# Changing a nanobody against a CdiI immunity protein

The surface covered by this nanobody was mostly helical, with a patch of aliphatic and aromatic side chains bordered by serines, a histidine and acidic residues. It belonged to a CdiI immunity protein domain-containing protein from Comamonadaceae.

Target sequence: MRFELIDHLTKVYFGQDADILFGETGAEIMASYRESSTPAELAALRAEIADYLGSHDDVEAAFARDFPRDYIPEDFGTSAKQFLDSVLAAVQ

Starting nanobody (VHH): EVQLQESGGGLVQAGGSLRLSCAASGSTFGIILTGWYRQAPGKQREVVAVILSSGRTNYVDSVKGRFTISRDNAKNTVYLQMNSLKPEDTAVYYCNVLRKAGGPDNEWGKGTLVTVSS

In silico complex, binder last:
């Protein structure tokens, strides 16, 4: 799967019960993600997000189709672009 | 992959206590979280308690102060101490692991039944 890391992030970390499992805010959830990640894994996620953003004319429609999220924290916004930018900022 | 075996379920009167165990065998590579979930008849499975690989824990509000999750790394076992049990705690309790890499994202035990009588 080309976008395996985005798929895992959205399905697991921003999935059902994310607030109990990892944290109530996007920032807290991404802190849990960083805690369990090596620098190489964080770099791979950054590269995958850049690839996704560069590969789609309508990122909002593509992301909603490909990676539905059960948990949408307010601090990461509601659009795909806001979400992906916030993830990028969290894993710099 | 990992195999999860729950034990410690049974029948207990309200106000009583039980300790559930979840023994893991097989590969624990990439596990980021171990948790206890429960499913009452006719209801969806719900999270009860989690312990992250860091040791950080969290609980659903309805069990805070009554249930404690803990881990014994030497035995590859996670425990759920359940105190002050109520009839609404009656359910099949499942152990779960979440994985980041090296296997399936989720793996589940077969469950252990807890019945709390009034």
């Amino acid at each position: 799967m080309r976008f395996e890391l985005i798929d895992h992030l959205t399905k697991v970390y921003f999935g059902q019960d994310a607030d109990i499992l990892f944290g109530e805010t996007g920032a807290e959830i991404m802190a849990s993600y960083r805690e369990s990640s090596t620098p190489a894994e964080l770099a791979a996620l950054r590269a995958e997000i850049a690839d996704y953003l560069g590969s789609h004319d309508d990122v909002e429609a593509a992301f909603a189709r490909d990676f539905p999220r059960d948990y949408i924290p307010e601090d990461f916004g509601t659009s795909a672009k806001q979400f992906l930018d916030s993830v990028l900022a969290a894993v710099q | 992959e990992v195999q999860l075996q729950e034990s410690g379920g049974g029948l207990v009167q309200a106000g009583g206590s039980l300790r559930l165990s979840c023994a893991a065998s097989g590969s624990t590579f990439g596990i980021i979280l171990t948790g206890w979930y429960r499913q009452a008849p006719g209801k969806q499975r719900e999270v009860v308690a989690v312990i992250l690989s860091s040791g950080r824990t969290n609980y659903v509000d309805s069990v805070k102060g009554r249930f404690t999750i803990s881990r014994d790394n030497a035995k590859n076992t996670v425990y759920l101490q359940m105190n002050s049990l109520k009839p609404e705690d009656t359910a099949v309790y499942y152990c779960n692991v979440l994985r980041k890499a090296g296997g399936p994202d989720n793996e589940w035990g077969k469950g252990t039944l807890v019945t709390v009588s009034s």

Residues are numbered sequentially along each chain, without an antibody numbering scheme. All structures, and all gains or losses in binding, were computed predictions that no measurement confirmed. Each variant was made from the best design so far and compared with it.

## I32T + N58D

With I32T + N58D, predicted affinity decreased sharply. In the starting binder, I32 of CDR1 lay against target Y13, F22 and S36, while N58 of CDR2 hydrogen-bonded to the backbone of target I20. The variant could not be placed reliably on the target, so its contacts were unknown, and neither change could be blamed alone.

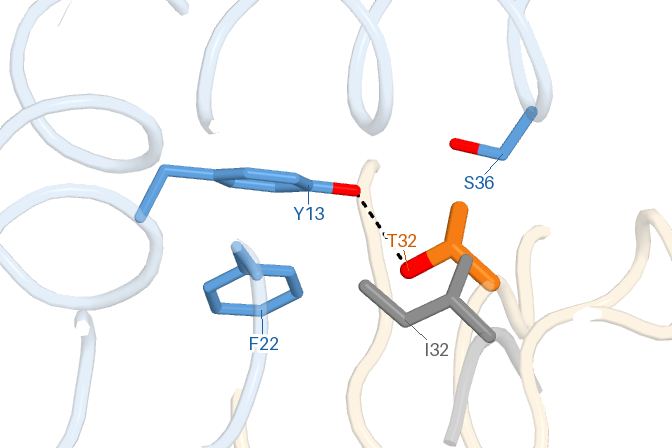
I32T is shown with target Y13, F22 and S36, with the old side chain gray, the new one orange and target residues blue. Each close-up shows one of several predicted models, with close polar atoms joined by dashes; the discussion ignores those that don't recur across predictions.

## I32H

I32H ranked far worse than the starting design. Again, no reliable binding arrangement emerged. Histidine is more polar than isoleucine and differently shaped, so it probably fitted poorly against the rings of target Y13 and F22.

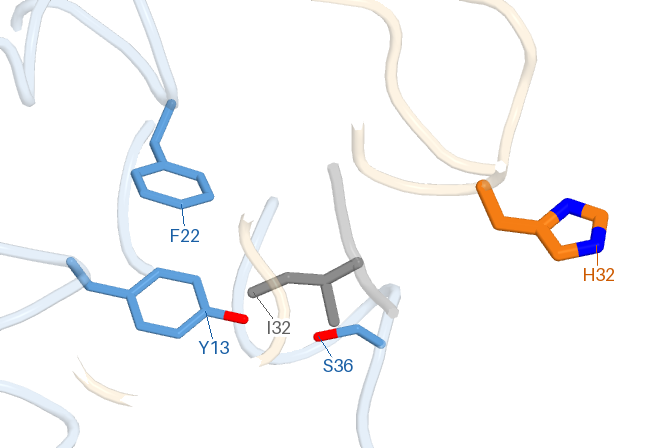
I32H is overlaid on the earlier design's pose, beside target Y13, F22 and S36.

## I32N

The modelled interface deteriorated greatly with I32N. The asparagine hydrogen-bonded to target Y13 and still touched S36, but isoleucine's packing against both aromatic rings was gone. Binder R99 and K100 also lost their contacts with target H8. A new hydrogen bond apparently could not make up for these losses.

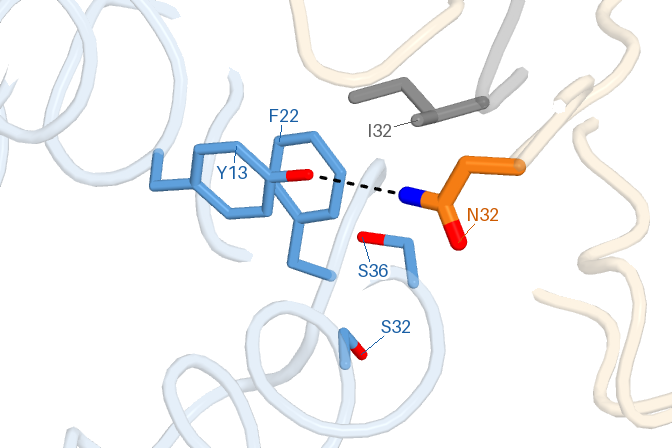
I32N is shown with target Y13, F22, S32 and S36.

## S54Y + K100L

The variant S54Y + K100L was much less likely to bind, by the model. In CDR3, K100 had formed a salt bridge with target E41, hydrogen-bonded to S37 and the S36 backbone, and rested against H8 and Y33. Leucine, uncharged and without a side-chain donor, only grazed this region.

In CDR2, Y54 stayed against target E35 but exchanged serine's hydrogen bond to that residue for one to target S32. New contacts from binder A101 and G102 to target H8 and E4 did not compensate. Losing lysine's polar interactions was a plausible cause, although the changes were not separated.

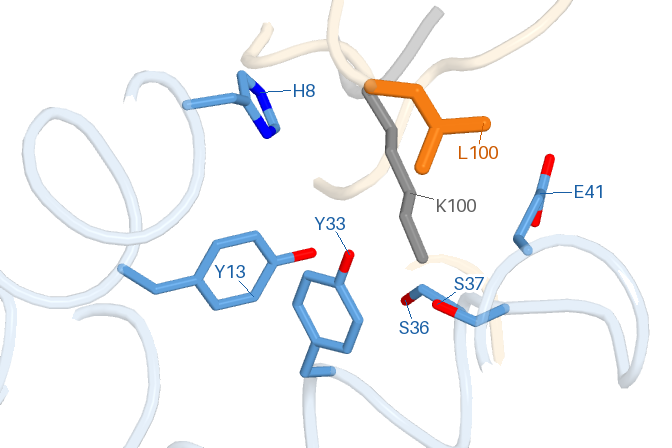
K100L is shown with target H8, Y13, Y33, S36, S37 and E41.

## L52A

L52A left predicted affinity about the same and was not kept. This CDR2 leucine had only brushed target L21 and S32, and alanine made no lasting contact, so there was probably little to lose. Among other adjustments, binder R56 moved its hydrogen bond from target S32 to the L21 backbone.

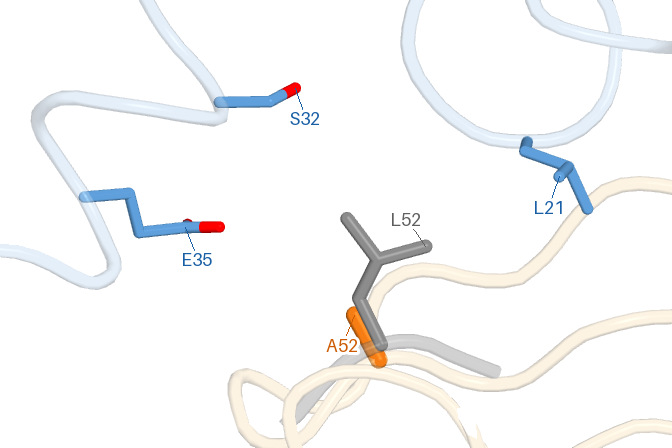
L52A appears beside target L21, S32 and E35.

## I32V

I32V ranked level with the starting design, which remained the best design so far. Valine kept the contact with target S36 but no longer lay against Y13 or F22. Set beside histidine and asparagine, this suggested that a branched, nonpolar side chain mattered more here than those particular aromatic contacts.

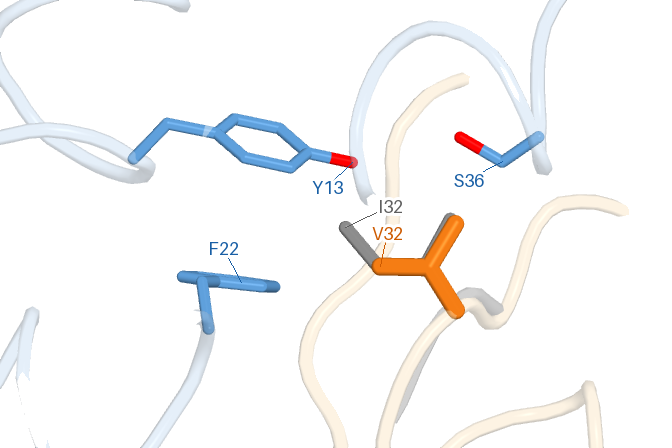
I32V is shown with target Y13, F22 and S36.

## L52H

L52H was computed to be favorable and was carried forward. Where leucine had made only glancing contact, histidine hydrogen-bonded to the backbone of target L21 and rested against F22. Binder L98 also gained contact with target V12. A ring able both to pack and to hydrogen-bond may have suited this edge of the hydrophobic patch.

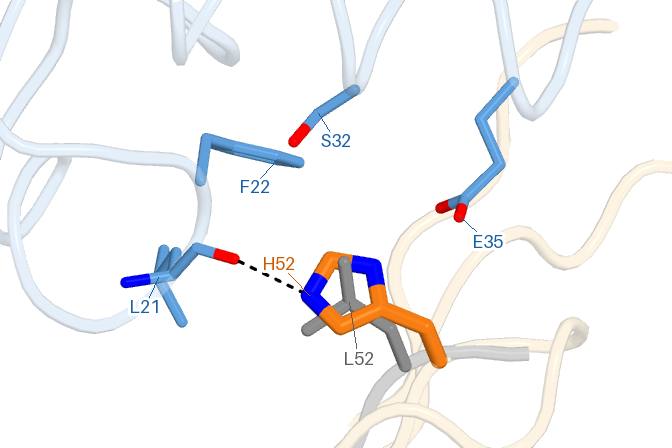
L52H appears with target L21, F22, S32 and E35.

## N58F

Adding N58F to the design carrying H52 greatly decreased predicted affinity. Phenylalanine lay against target I20 but could not reproduce asparagine's hydrogen bond to its backbone. Binder framework residue V47 also lost contact with target D17. Nonpolar contact seemed a poor exchange for the polar one.

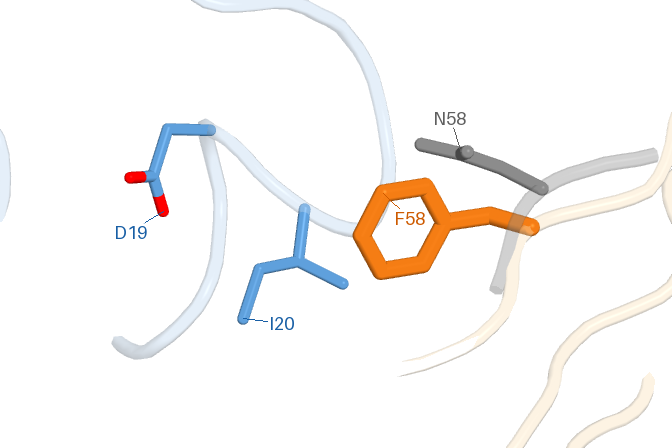
N58F is shown beside target D19 and I20.

## N58Y

N58Y was computed to be strongly unfavorable. Tyrosine scarcely reached target I20, and despite its hydroxyl, the backbone hydrogen bond was lost. Binder I32 and V47 also came away from target S36 and D17, respectively. Both aromatic replacements pointed to a site suited to a short, precisely placed polar group.

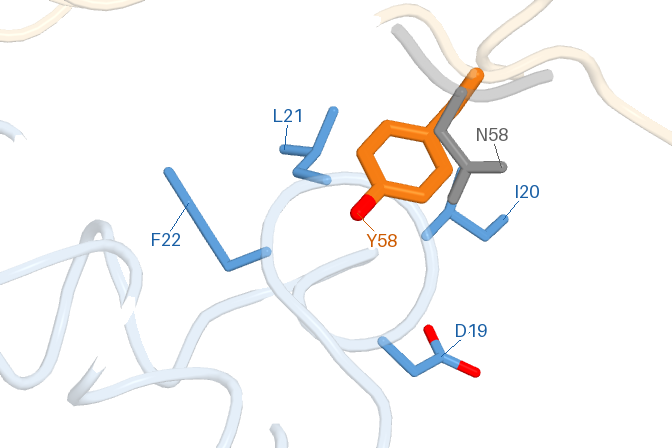
N58Y is shown with target D19, I20, L21 and F22.

## A101P

The modelled interface improved with A101P, which joined L52H in the best design so far. This CDR3 alanine had made no lasting contact, whereas proline nestled against target E4, L5 and H8. Its ring supplied nonpolar surface and may also have stiffened the loop. The gain came even though binder I32 lost contact with target F22 and S36, and binder K100 with target Y33.

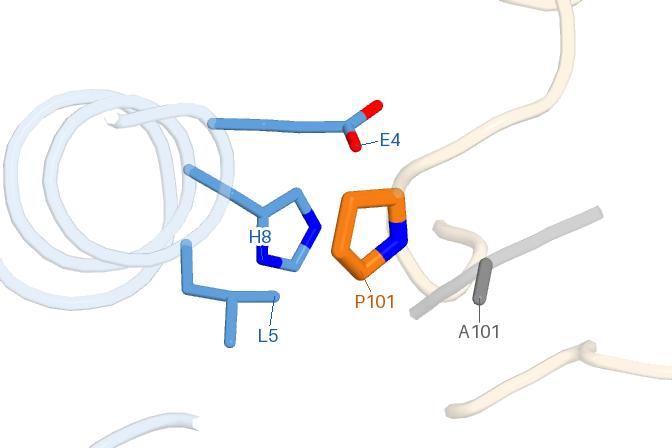
A101P appears beside target E4, L5 and H8.

## R99L + N106Q

Predicted affinity increased with R99L + N106Q, and both CDR3 changes were kept. Binder position 99 hydrogen-bonded to target H8 through its own backbone, so the bond survived the new side chain. Neither residue at position 106 made steady contact with the target, and binder P101 lost contact with target E4. The contacts did not explain the gain, and neither change was tested alone.

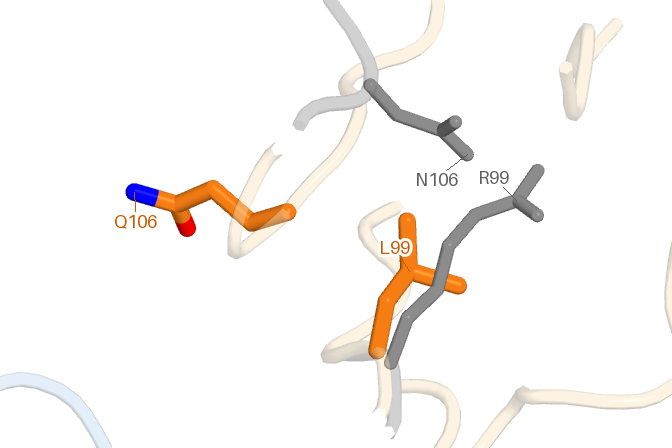
R99L + N106Q is shown with no target residue near enough to draw.

## H52L

The reversion H52L made little difference to predicted affinity, so histidine stayed. Leucine gave up the hydrogen bond to the target L21 backbone and only skimmed F22, while binder I32 regained contact with target F22. That may have offset the loss, and it suggested that histidine's earlier advantage depended on the rest of the binder.

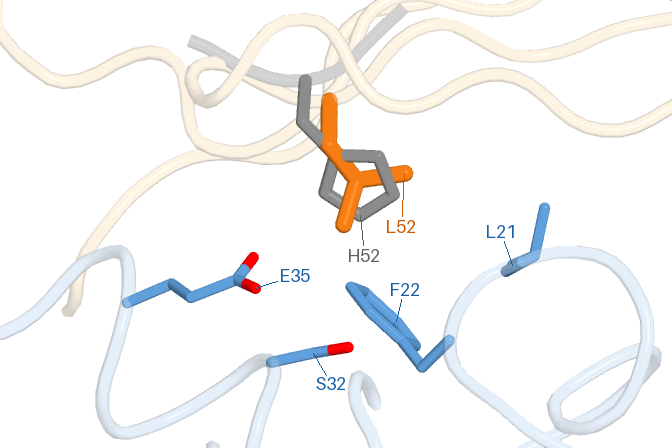
H52L is shown with target L21, F22, S32 and E35.

## Y59N

By the model, Y59N was about as likely to bind as the best design so far, and it was not adopted. The CDR2 tyrosine had been at the fringe of target I20. Asparagine made no persistent contact, while neighbouring binder V60 settled against I20. Position 59 appeared to contribute little directly.

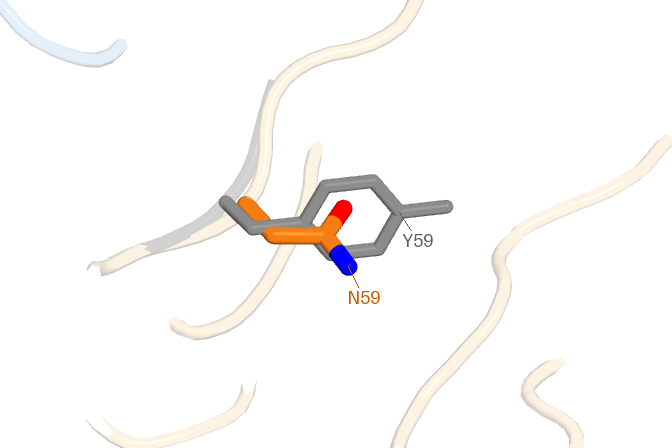
Y59N is shown with no target residue close enough to include.

## V50F + N58H

V50F + N58H ranked worse and was discarded. In CDR2, V50 had rested on target L21. The larger phenylalanine reached both I20 and L21, but binder L33 lost its own contact with L21. H58 only grazed target I20 and lacked the backbone hydrogen bond. That loss echoed the other replacements of N58, although crowding by F50 could also have contributed.

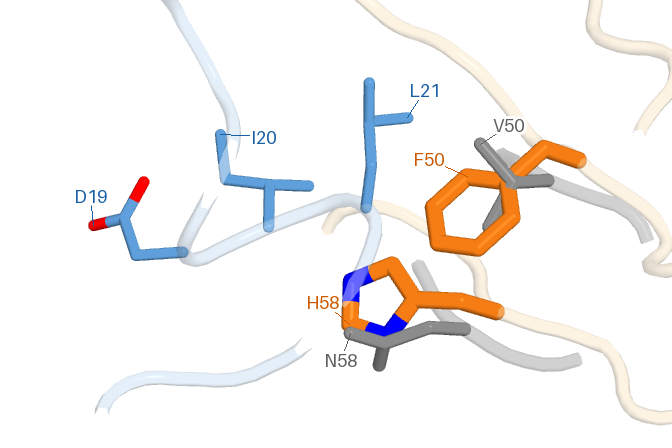
V50F + N58H appears with target D19, I20 and L21.

## G102D

G102D was computed to be roughly neutral and was not retained. Both glycine and aspartate at this CDR3 position made only marginal contact with target E4. Like charges repel, but these were perhaps too loosely associated for that to matter.

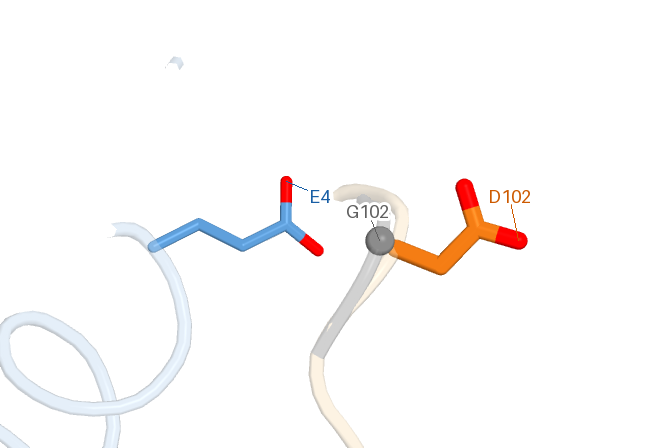
G102D is shown beside target E4.

## Y59W

The ranking hardly moved with Y59W, and tyrosine stayed. Tryptophan, like tyrosine, merely brushed target I20, and binder V60 again came to rest against that residue. Tolerance of both a small amide and a large ring suggested that position 59 lay outside the tightly fitted interface.

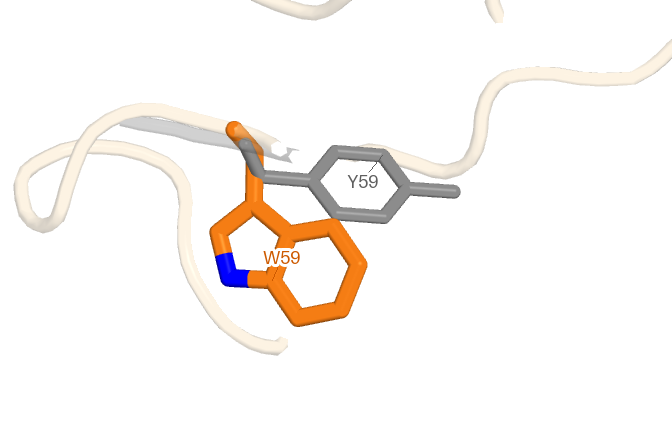
Y59W is shown without target residues, none being near enough to draw.

## L33Q

Predicted affinity held steady with L33Q, which was not carried forward. The CDR1 leucine had lain against target L21 and F22, whereas glutamine hydrogen-bonded to the L21 backbone. Binder H52 gave up its own bond to that backbone and its contact with F22, instead bonding to target S32 and resting against E35. The rearranged contacts may have balanced those lost.

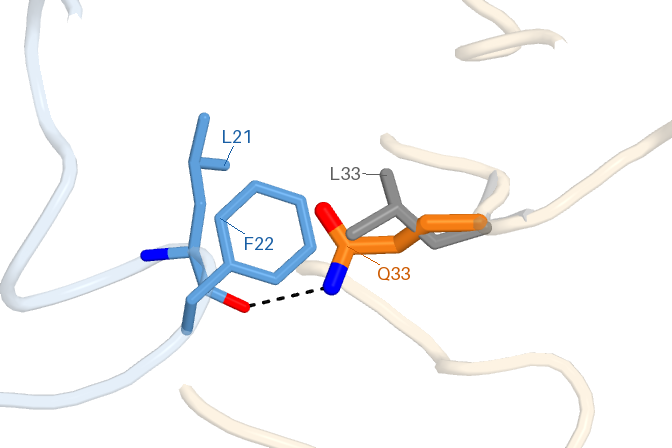
L33Q appears beside target L21 and F22.

## S54Y + L98Q

S54Y + L98Q ranked about the same as the best design so far, and neither change was kept. Y54 lay against target S32 and E35, hydrogen-bonding to S32 where serine had bonded to E35. Binder R56 lost its hydrogen bond to S32 and its salt bridge with E35. In CDR3, Q98 kept leucine's contact with target V12 but not with F22.

Tolerance of S54Y here suggested that K100L had caused the large loss in S54Y + K100L. That remained an inference, since both the partner change and the parent design differed.

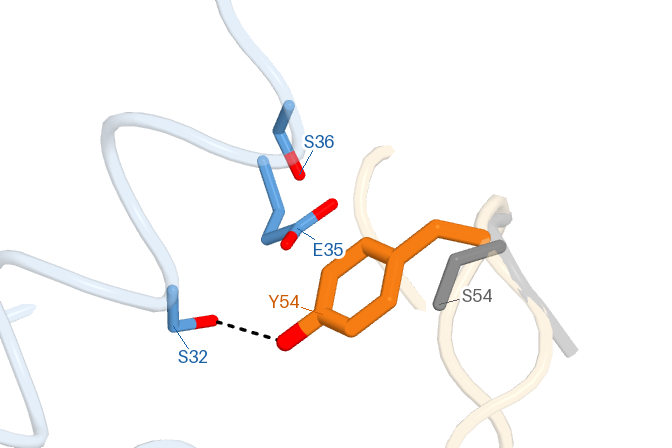
S54Y is shown with target S32, E35 and S36.

## The final design

The best design overall carried L52H + R99L + A101P + N106Q. It ranked far better than the starting nanobody, and its interface was predicted with confidence.

Final sequence: EVQLQESGGGLVQAGGSLRLSCAASGSTFGIILTGWYRQAPGKQREVVAVIHSSGRTNYVDSVKGRFTISRDNAKNTVYLQMNSLKPEDTAVYYCNVLLKPGGPDQEWGKGTLVTVSS

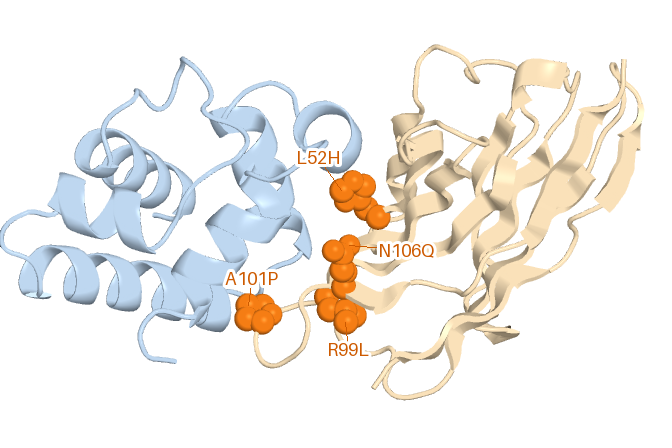
The whole final complex is shown with the target pale blue, the binder pale orange and the side chains that differ from the start as orange spheres.

## What this target wants from a binder

The predictions favored nonpolar cover over target V12, Y13, I20, L21 and F22, supplied by binder I32, L33, V47, V50 and L98. At position 32 they favored a branched aliphatic side chain, isoleucine or valine. Glutamine was tolerated at 33 and, alongside S54Y, at 98.

Around this patch, they favored well-placed polar groups: binder N58 bonding to the target I20 backbone, and probably K100 reaching target E41 and the S36 backbone. Histidine at 52, bonding to the target L21 backbone, helped initially, although leucine later did about as well. In CDR3, they favored proline at 101 against target L5 and H8, and L99 with Q106 as a pair. Binder positions 59 and 102 were indifferent to the changes tried.

By these predictions, the changes to avoid were polar side chains at binder position 32, aromatic rings in place of N58 and, less certainly, removal of the lysine at 100.